**Interface mutations in a nanobody modelled against a DUF1902 domain-containing protein**

The surface that the binder covers belongs to a DUF1902 domain-containing protein from Acetobacteraceae. It joins two kinds of ground: a helical face where leucine, isoleucine and methionine sit among acidic and polar side chains, and a strand region with more acidic residues, a tryptophan and exposed backbone. The binder is a nanobody, a single antibody domain that makes contact mainly through its loops. Everything reported here is computed, both structures and outcomes: each verdict rests on how a structure prediction model scores the interface, and no assay has been run.

Target sequence: MTKFTIRAHWDTDARVWWAESEDVPGLVAEAETHEALIADLRMIVPELLMLNTPEVHHDRMIMSIISDQAEEVSYA

Starting nanobody sequence: QVQLQESGGGSVQPGGSLTLSCAASGYTESLALMGWFRQAPGKENEGVAAINLDDGDTTYADSVKGRFTISRDNAKDTVYLRMNSLKPEDTAIYYCASSLARRFSERSMNYWGQGTQVTVSS

Predicted starting complex, target first:
Amino acid sequence: MTKFTIRAHWDTDARVWWAESEDVPGLVAEAETHEALIADLRMIVPELLMLNTPEVHHDRMIMSIISDQAEEVSYA
Amino acid sequence: QVQLQESGGGSVQPGGSLTLSCAASGYTESLALMGWFRQAPGKENEGVAAINLDDGDTTYADSVKGRFTISRDNAKDTVYLRMNSLKPEDTAIYYCASSLARRFSERSMNYWGQGTQVTVSS
């Protein structure tokens, strides 16, 4: 089992989620919703691993997604 | 592995034309979109034009609509940016980029070329 940590960040100004990873070479992804980002990652992560690290085969692969969103709040 | 190589940059007078090429090599069957970004001195990177590799749909920045045309050779892994009616503000390093997703944004581009300089001055 190989675990790949992917960090997702909410960009308040652009109103998109974007992703990066030190474990998946070449990974960048961006989407308007967290659900869309995860759907893209399911496709992109295996493709990048095959394209950029073809010498390594992983029997079981797990994406561990850590998401970071900061929101300003105030009293009603 | 995928590599992108730009060519066709150079200097031209205002009102002139240039065509940029981007050749993709390696395992290119996974690419969903190719496009062009540019960065002028002291400015942020901006998207210029993109083409979806499955259906040929194109996207342009408002600043280049009607002047620039992106196209693709279907038999080759090459995209072109034909730039007409060039202005001094088009002066920049132009980068070819490609994505495994059909999203034209800097943070969706998985592969980048080295860049080619375009200079528009009298």

Numbering runs sequentially along each chain and follows no antibody scheme. In the starting model, CDR3 of the nanobody supplies most of the contacts. Its Arg103 and Arg107 form salt bridges with acidic target residues, among them Glu30, while its Leu100 packs against target Ile44 and Leu48 on the helix. CDR1 adds Tyr27 and Ser30, near target Leu51 and Glu47, and the framework residue Gln1 pairs backbone to backbone with target Leu51. In each round below, the mutations are made on the best design so far, called the parent.

1. Round 1 tests R102T + N110R, both in CDR3 of the nanobody. Arg102 has no steady contact with the target. Asn110 hydrogen-bonds through its side chain to the backbone of target Gly26 and Val28 and packs against target Leu48. The double mutant ranks far worse, and the starting design stays the parent. The model no longer places the binder with confidence, so no new contacts can be read. A long, charged arginine may suit this partly greasy site poorly, but the pair does not show which mutation is responsible.

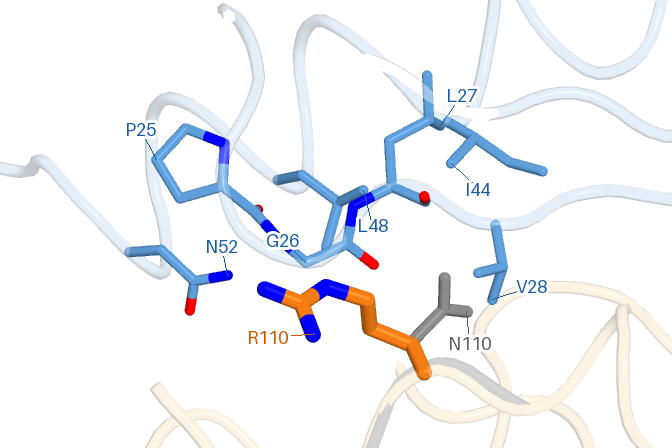
Close-up of N110R laid onto the earlier design's pose, with the old side chain in gray, the new one in orange and target residues Pro25, Gly26, Leu27, Val28, Ile44, Leu48 and Asn52 in blue. Here and below, any dashes link polar atoms that lie close in one sampled model; only those that persist from model to model count as bonds in the text.

2. Round 2 makes N110R alone, leaving Arg102 in place. The residue replaced is the same Asn110, with its hydrogen bonds to the backbone of target Gly26 and Val28 and its packing on target Leu48. Predicted affinity decreases sharply, and the parent is unchanged. Again the predicted binding arrangement is too uncertain to give contacts for Arg110. This single mutation is enough for a large loss, probably because arginine brings both bulk and charge to a spot that held a compact polar side chain.

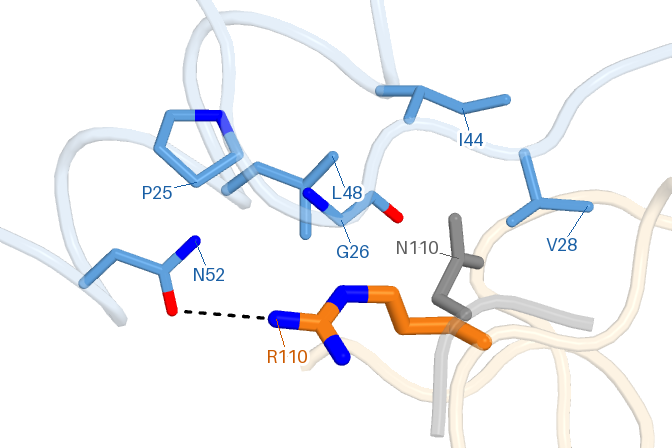
Close-up of N110R with target residues Pro25, Gly26, Val28, Ile44, Leu48 and Asn52.

3. Round 3 is R107F, in CDR3. Arg107 of the nanobody forms salt bridges with target Asp11 and Glu30, packs on target Trp18, and pairs through its backbone with the backbone of target Ala29. The mutant scores far below the parent, which is kept. Phe107 has no contacts that can be trusted, since the modelled complex loses its definition. Phenylalanine could in principle still stack on a tryptophan, but it carries no positive charge to answer the two acids, and that is the likely cost.

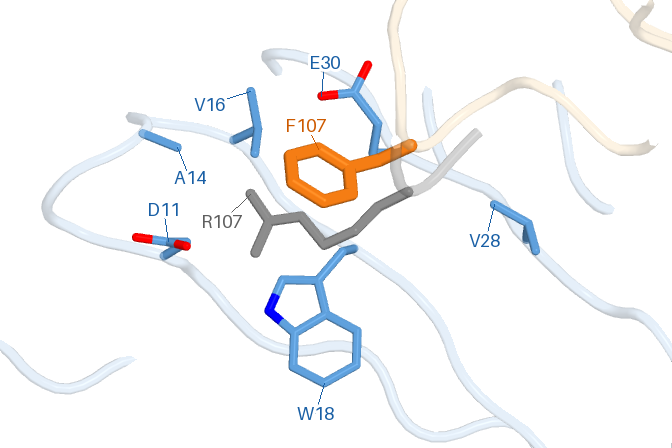
Close-up of R107F with target residues Asp11, Ala14, Val16, Trp18, Val28 and Glu30.

4. Round 4 returns to position 110 with N110V. The parent's Asn110 still bonds to the backbone of target Gly26 and Val28 and rests on target Leu48. The swap is predicted to destabilize the complex strongly, so the parent stands. No dependable contacts remain for Val110. Valine is small and suits a greasy neighbor such as Leu48, but its side chain cannot hydrogen-bond, which suggests that the polar half of asparagine's role matters here.

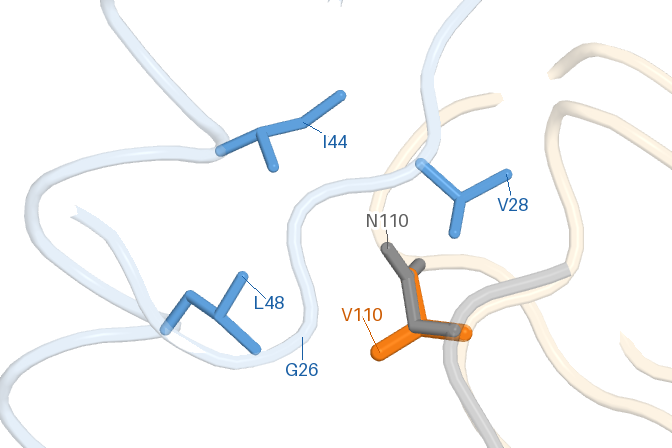
Close-up of N110V with target residues Gly26, Val28, Ile44 and Leu48.

5. Round 5 is L100S, also in CDR3. Leu100 of the nanobody packs against target Ile44 and Leu48, on the helical face. With serine the design ranks far worse, and the parent carries on. The model does not settle on a position for the binder, leaving Ser100 without a contact to report. Serine is smaller and polar, so the likely loss is the greasy packing that leucine gave to the helix.

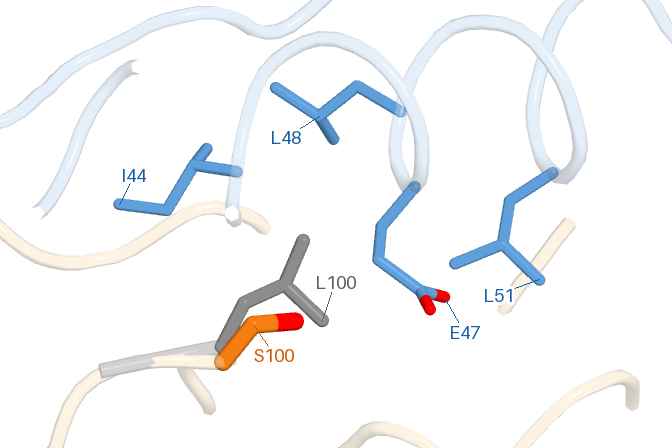
Close-up of L100S laid onto the earlier design's pose, with target residues Ile44, Glu47, Leu48 and Leu51.

6. Round 6 is S105K. Ser105 of the nanobody, in CDR3, hydrogen-bonds to target Glu30. The lysine variant scores far below the parent, which remains in place. Its predicted pose is unreliable, and nothing can be said of what Lys105 touches. By charge alone, lysine opposite a glutamate might look promising. Its much greater length may be what the site cannot take, though the contacts do not settle the point.

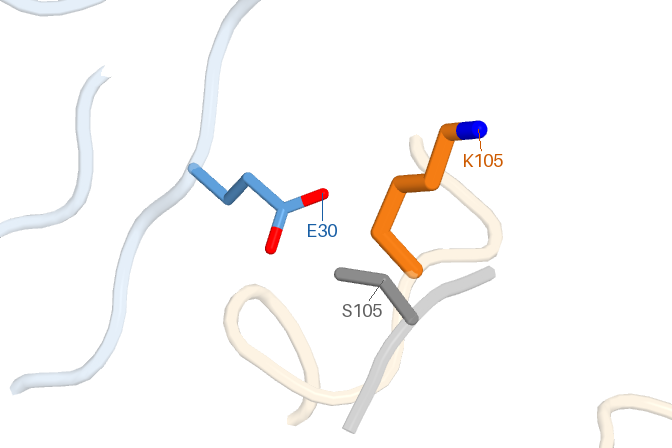
Close-up of S105K with target residue Glu30.

7. Round 7 moves to CDR1 with Y27F. Tyr27 of the nanobody packs on target Leu51, and its hydroxyl has no listed partner. The mutant ranks better, and the design with Phe27 becomes the parent. Phe27 packs on the same Leu51. Losing an unpartnered hydroxyl beside a leucine plausibly costs little, but the unchanged contact does not explain the gain.

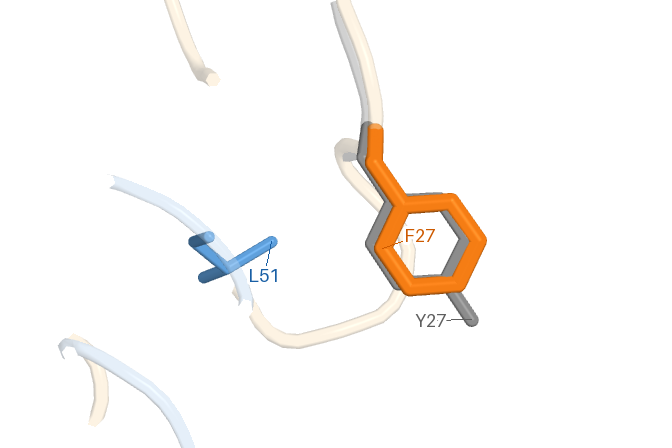
Close-up of Y27F with target residue Leu51.

8. Round 8 combines S30D + R103D + Y111F. In the nanobody's CDR1, Ser30 makes only marginal contact with target Glu47 and Leu51. In CDR3, Arg103 forms salt bridges with target Glu30 and Glu32, packs on Glu30 and bonds to its backbone, while Tyr111 packs on target Leu48 and Asn52 and hydrogen-bonds to Asn52. Together the three are predicted to destabilize the complex greatly, and the parent with Phe27 is retained. No confident contacts survive at any of the three positions. Two of the mutations place a negative charge near target glutamates, so repulsion is a likely contributor, but the shares cannot be separated.

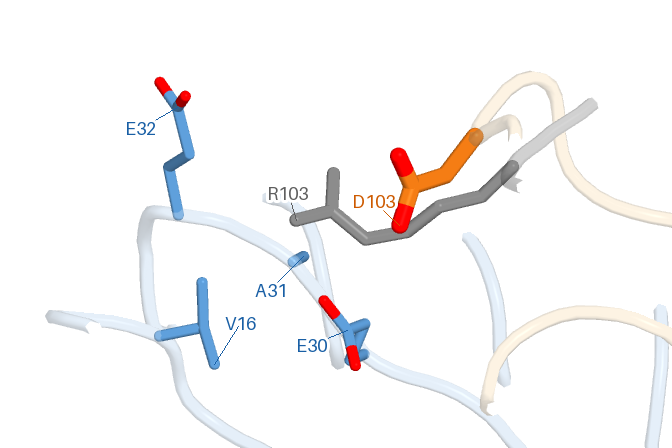
Close-up of R103D with target residues Val16, Glu30, Ala31 and Glu32.

9. Round 9 takes position 111 by itself, with Y111V. Tyr111 of the nanobody packs on target Leu48 and Asn52 and hydrogen-bonds to Asn52. Predicted affinity falls by a wide margin, and the parent does not change. Val111 cannot be assigned contacts, because the binder's placement is no longer clear. Valine lacks both the hydroxyl and the broad aromatic ring; this round alone cannot say which matters more.

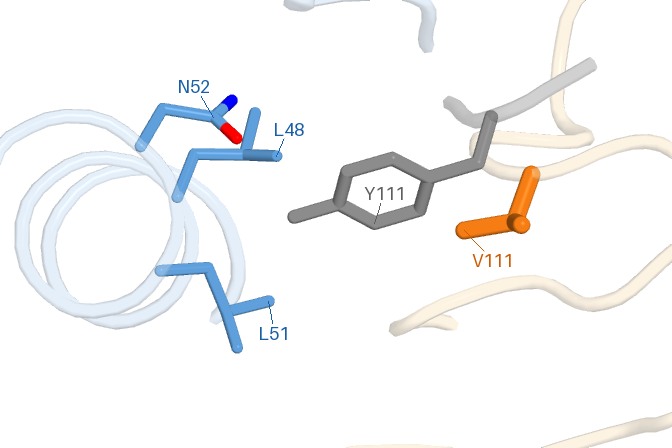
Close-up of Y111V with target residues Leu48, Leu51 and Asn52.

10. Round 10 is Y111F, which removes the hydroxyl and keeps the ring. The residue replaced is again Tyr111, with its packing on target Leu48 and Asn52 and its hydrogen bond to Asn52. The mutation is predicted to stabilize the complex, and the design with Phe27 and Phe111 becomes the parent. The bond to Asn52 is gone, and Phe111 now packs on target Leu51. Set beside the valine result, this suggests that the aromatic ring counts for more here than the hydroxyl.

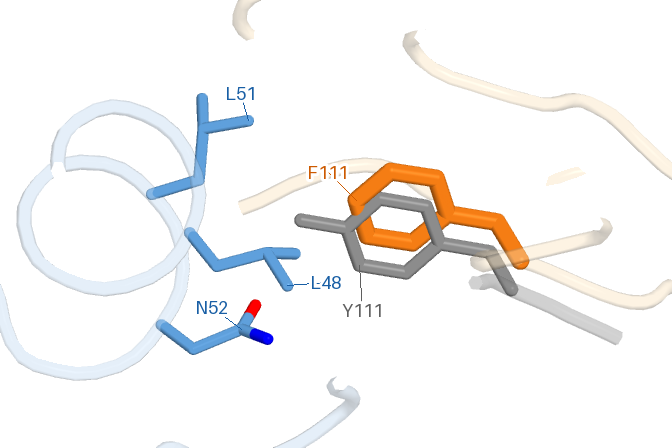
Close-up of Y111F with target residues Leu48, Leu51 and Asn52.

11. Round 11 pairs R107N + F111W. Arg107 of the nanobody holds its salt bridges to target Asp11 and Glu30, its packing on Trp18 and its backbone pairing with Ala29; Phe111 packs on target Leu51. The pair ranks far worse than the parent, which is kept. Neither Asn107 nor Trp111 has a reliable contact. Asparagine is polar but uncharged, so lost salt bridges are a likely part of the cause. The effect of the larger Trp111 cannot be isolated.

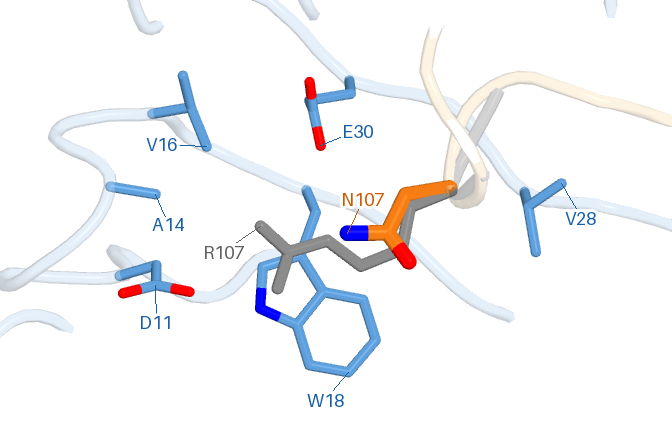
Close-up of R107N laid onto the earlier design's pose, with target residues Asp11, Ala14, Val16, Trp18, Val28 and Glu30.

12. Round 12 joins A32L + L100Q + F111Y. Ala32, in the nanobody's CDR1, has no steady contact with the target. Leu100 packs on target Ile44 and Leu48, and Phe111 on target Leu51. The triple mutant scores far below the parent, and none of its changes is carried forward. The prediction gives no settled pose from which to read new contacts. Putting polar glutamine where leucine met a greasy patch may well contribute, but the three effects are not separated.

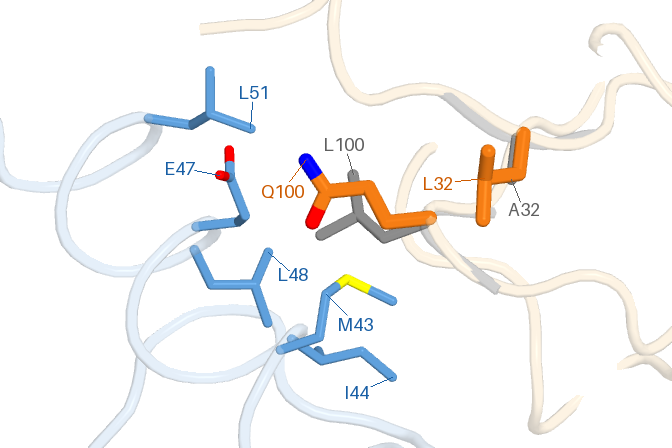
Close-up of L100Q and A32L laid onto the earlier design's pose, with target residues Met43, Ile44, Glu47, Leu48 and Leu51.

13. Round 13 is R107H. The arginine it replaces bridges target Asp11 and Glu30, packs on target Trp18 and pairs by backbone with target Ala29. This change, too, is predicted to be strongly destabilizing, and the parent holds. His107 shows no contact that can be relied on. Histidine is shorter than arginine and mostly uncharged at neutral pH, so it probably answers the two acids less well.

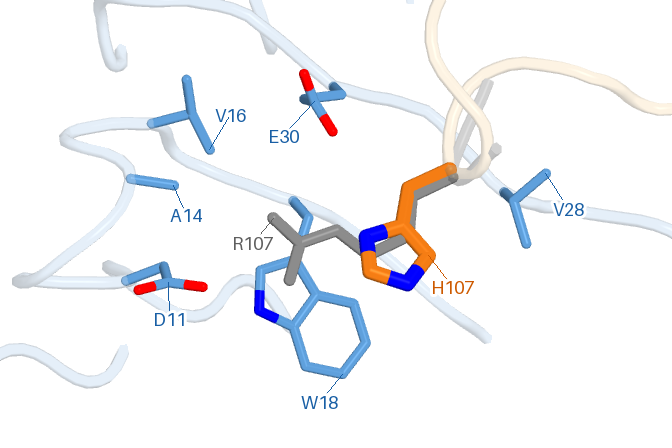
Close-up of R107H with target residues Asp11, Ala14, Val16, Trp18, Val28 and Glu30.

14. Round 14 makes N110R again, now on the parent that carries Phe27 and Phe111. Asn110 keeps its side-chain bonds to the backbone of target Gly26 and Val28 and its packing on Leu48. Predicted affinity drops steeply, leaving the parent as it was. As before, Arg110 has no trustworthy placement. The two phenylalanines do not rescue the mutation, which fits the view that arginine's size and charge are unsuited to this site.

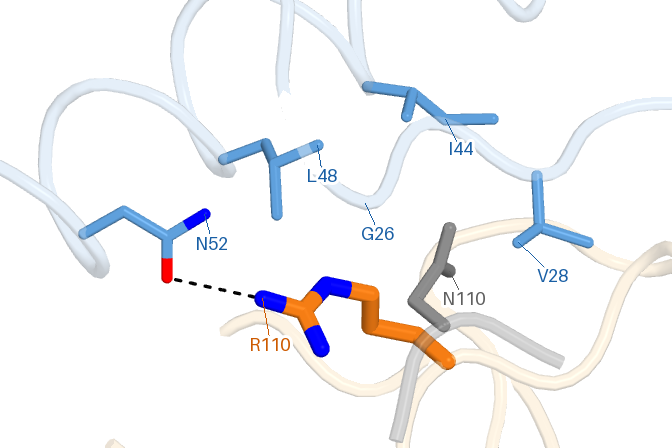
Close-up of N110R with target residues Gly26, Val28, Ile44, Leu48 and Asn52.

15. Round 15 combines F27D + S30Y + N110H. In the nanobody's CDR1, Phe27 packs on target Leu51 and Ser30 hydrogen-bonds to target Glu47; in CDR3, Asn110 bonds to the backbone of target Gly26 and Val28 and packs on Leu48. The triple mutant ranks better and becomes the parent. Asp27 still packs on Leu51. Tyr30 packs on target Glu47, Met50 and Leu51, while His110 keeps the bond to the Val28 backbone and packs on Val28, Ile44 and Leu48. Elsewhere, Arg103 trades its salt bridge with target Glu30 for one with Asp40. The larger aromatic side chains at 30 and 110 may explain the gain through added packing, but no single mutation can claim it.

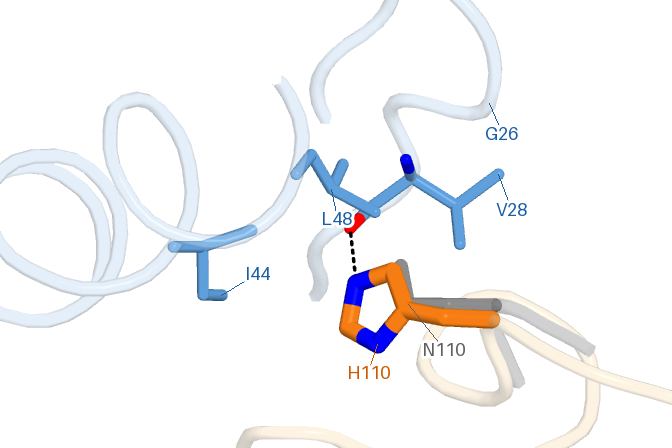
Close-up of N110H with target residues Gly26, Val28, Ile44 and Leu48.

16. Round 16 is D27R + S108A. Asp27 of the nanobody packs on target Leu51, and Ser108, in CDR3, only grazes target Val28, Ala29 and Glu30. The pair scores above the parent and replaces it. Arg27 packs on Leu51 as Asp27 did, and Ala108 stays a marginal neighbor of Val28 and Glu30. Arg103 regains its salt bridge with target Glu30 and gives up the one with Asp40. A positive charge at 27 may sit better near this acidic surface, but the direct contacts hardly change and the credit is shared.

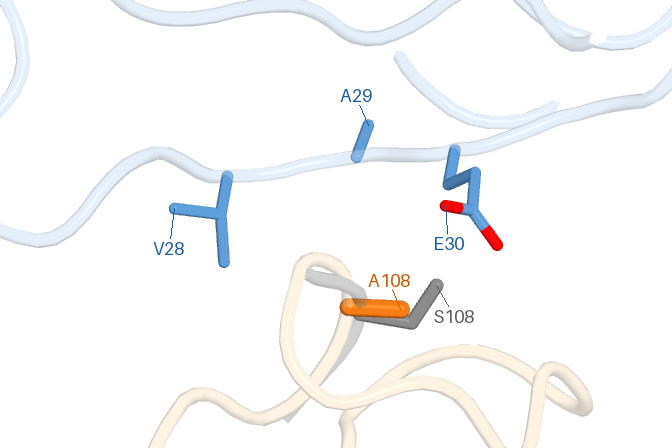
Close-up of S108A with target residues Val28, Ala29 and Glu30.

The design from round 16 is the overall best, and it ranks far better than the starting nanobody. It differs from the start by Y27R + S30Y + S108A + N110H + Y111F.

Final nanobody sequence: QVQLQESGGGSVQPGGSLTLSCAASGRTEYLALMGWFRQAPGKENEGVAAINLDDGDTTYADSVKGRFTISRDNAKDTVYLRMNSLKPEDTAIYYCASSLARRFSERAMHFWGQGTQVTVSS

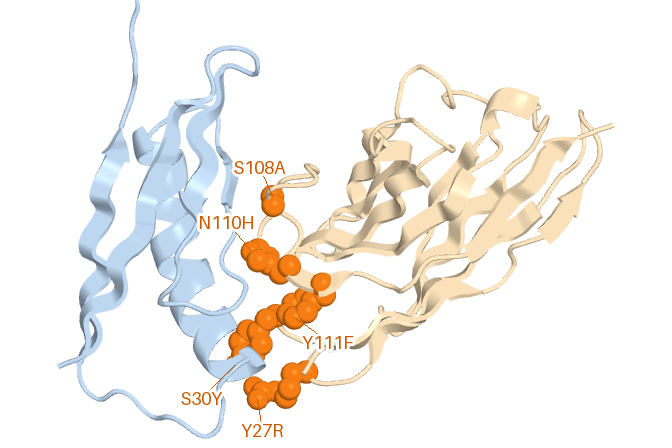
The whole final complex, with the target in pale blue, the binder in pale orange and the side chains that differ from the start shown as orange spheres.

What this target wants from a binder, as far as the predictions show, is positive charge toward the strands and greasy or aromatic packing on the helix. The clearest demand is at nanobody position 107, opposite target Asp11, Glu30 and Trp18. The predictions favor arginine there: phenylalanine and histidine each fail alone, and asparagine fails alongside another change. Arginine also looks well placed at 103, facing target Glu30 and Glu32, although its only replacement, aspartate, was tried in a group. At 105 a small serine beside Glu30 is favored over lysine.

Facing the helix, position 100 favors leucine against target Ile44 and Leu48. Serine fails there by itself, and glutamine fails in company. Position 111 favors an aromatic ring near target Leu51, with phenylalanine ahead of tyrosine and valine far behind; tryptophan was never tested alone. Position 110 calls for a side chain that can both hydrogen-bond to the target's backbone at Val28 and pack on Leu48. Asparagine does this, and histidine appears in a better-ranked combination, whereas arginine and valine are best avoided.

CDR1 offers softer guidance. Tyrosine at 30 is promising for its packing around target Glu47, Met50 and Leu51, while aspartate there appears only in a failed group. Position 27 accepts very different side chains against Leu51, so its chemistry remains open, as does the separate value of alanine at 108.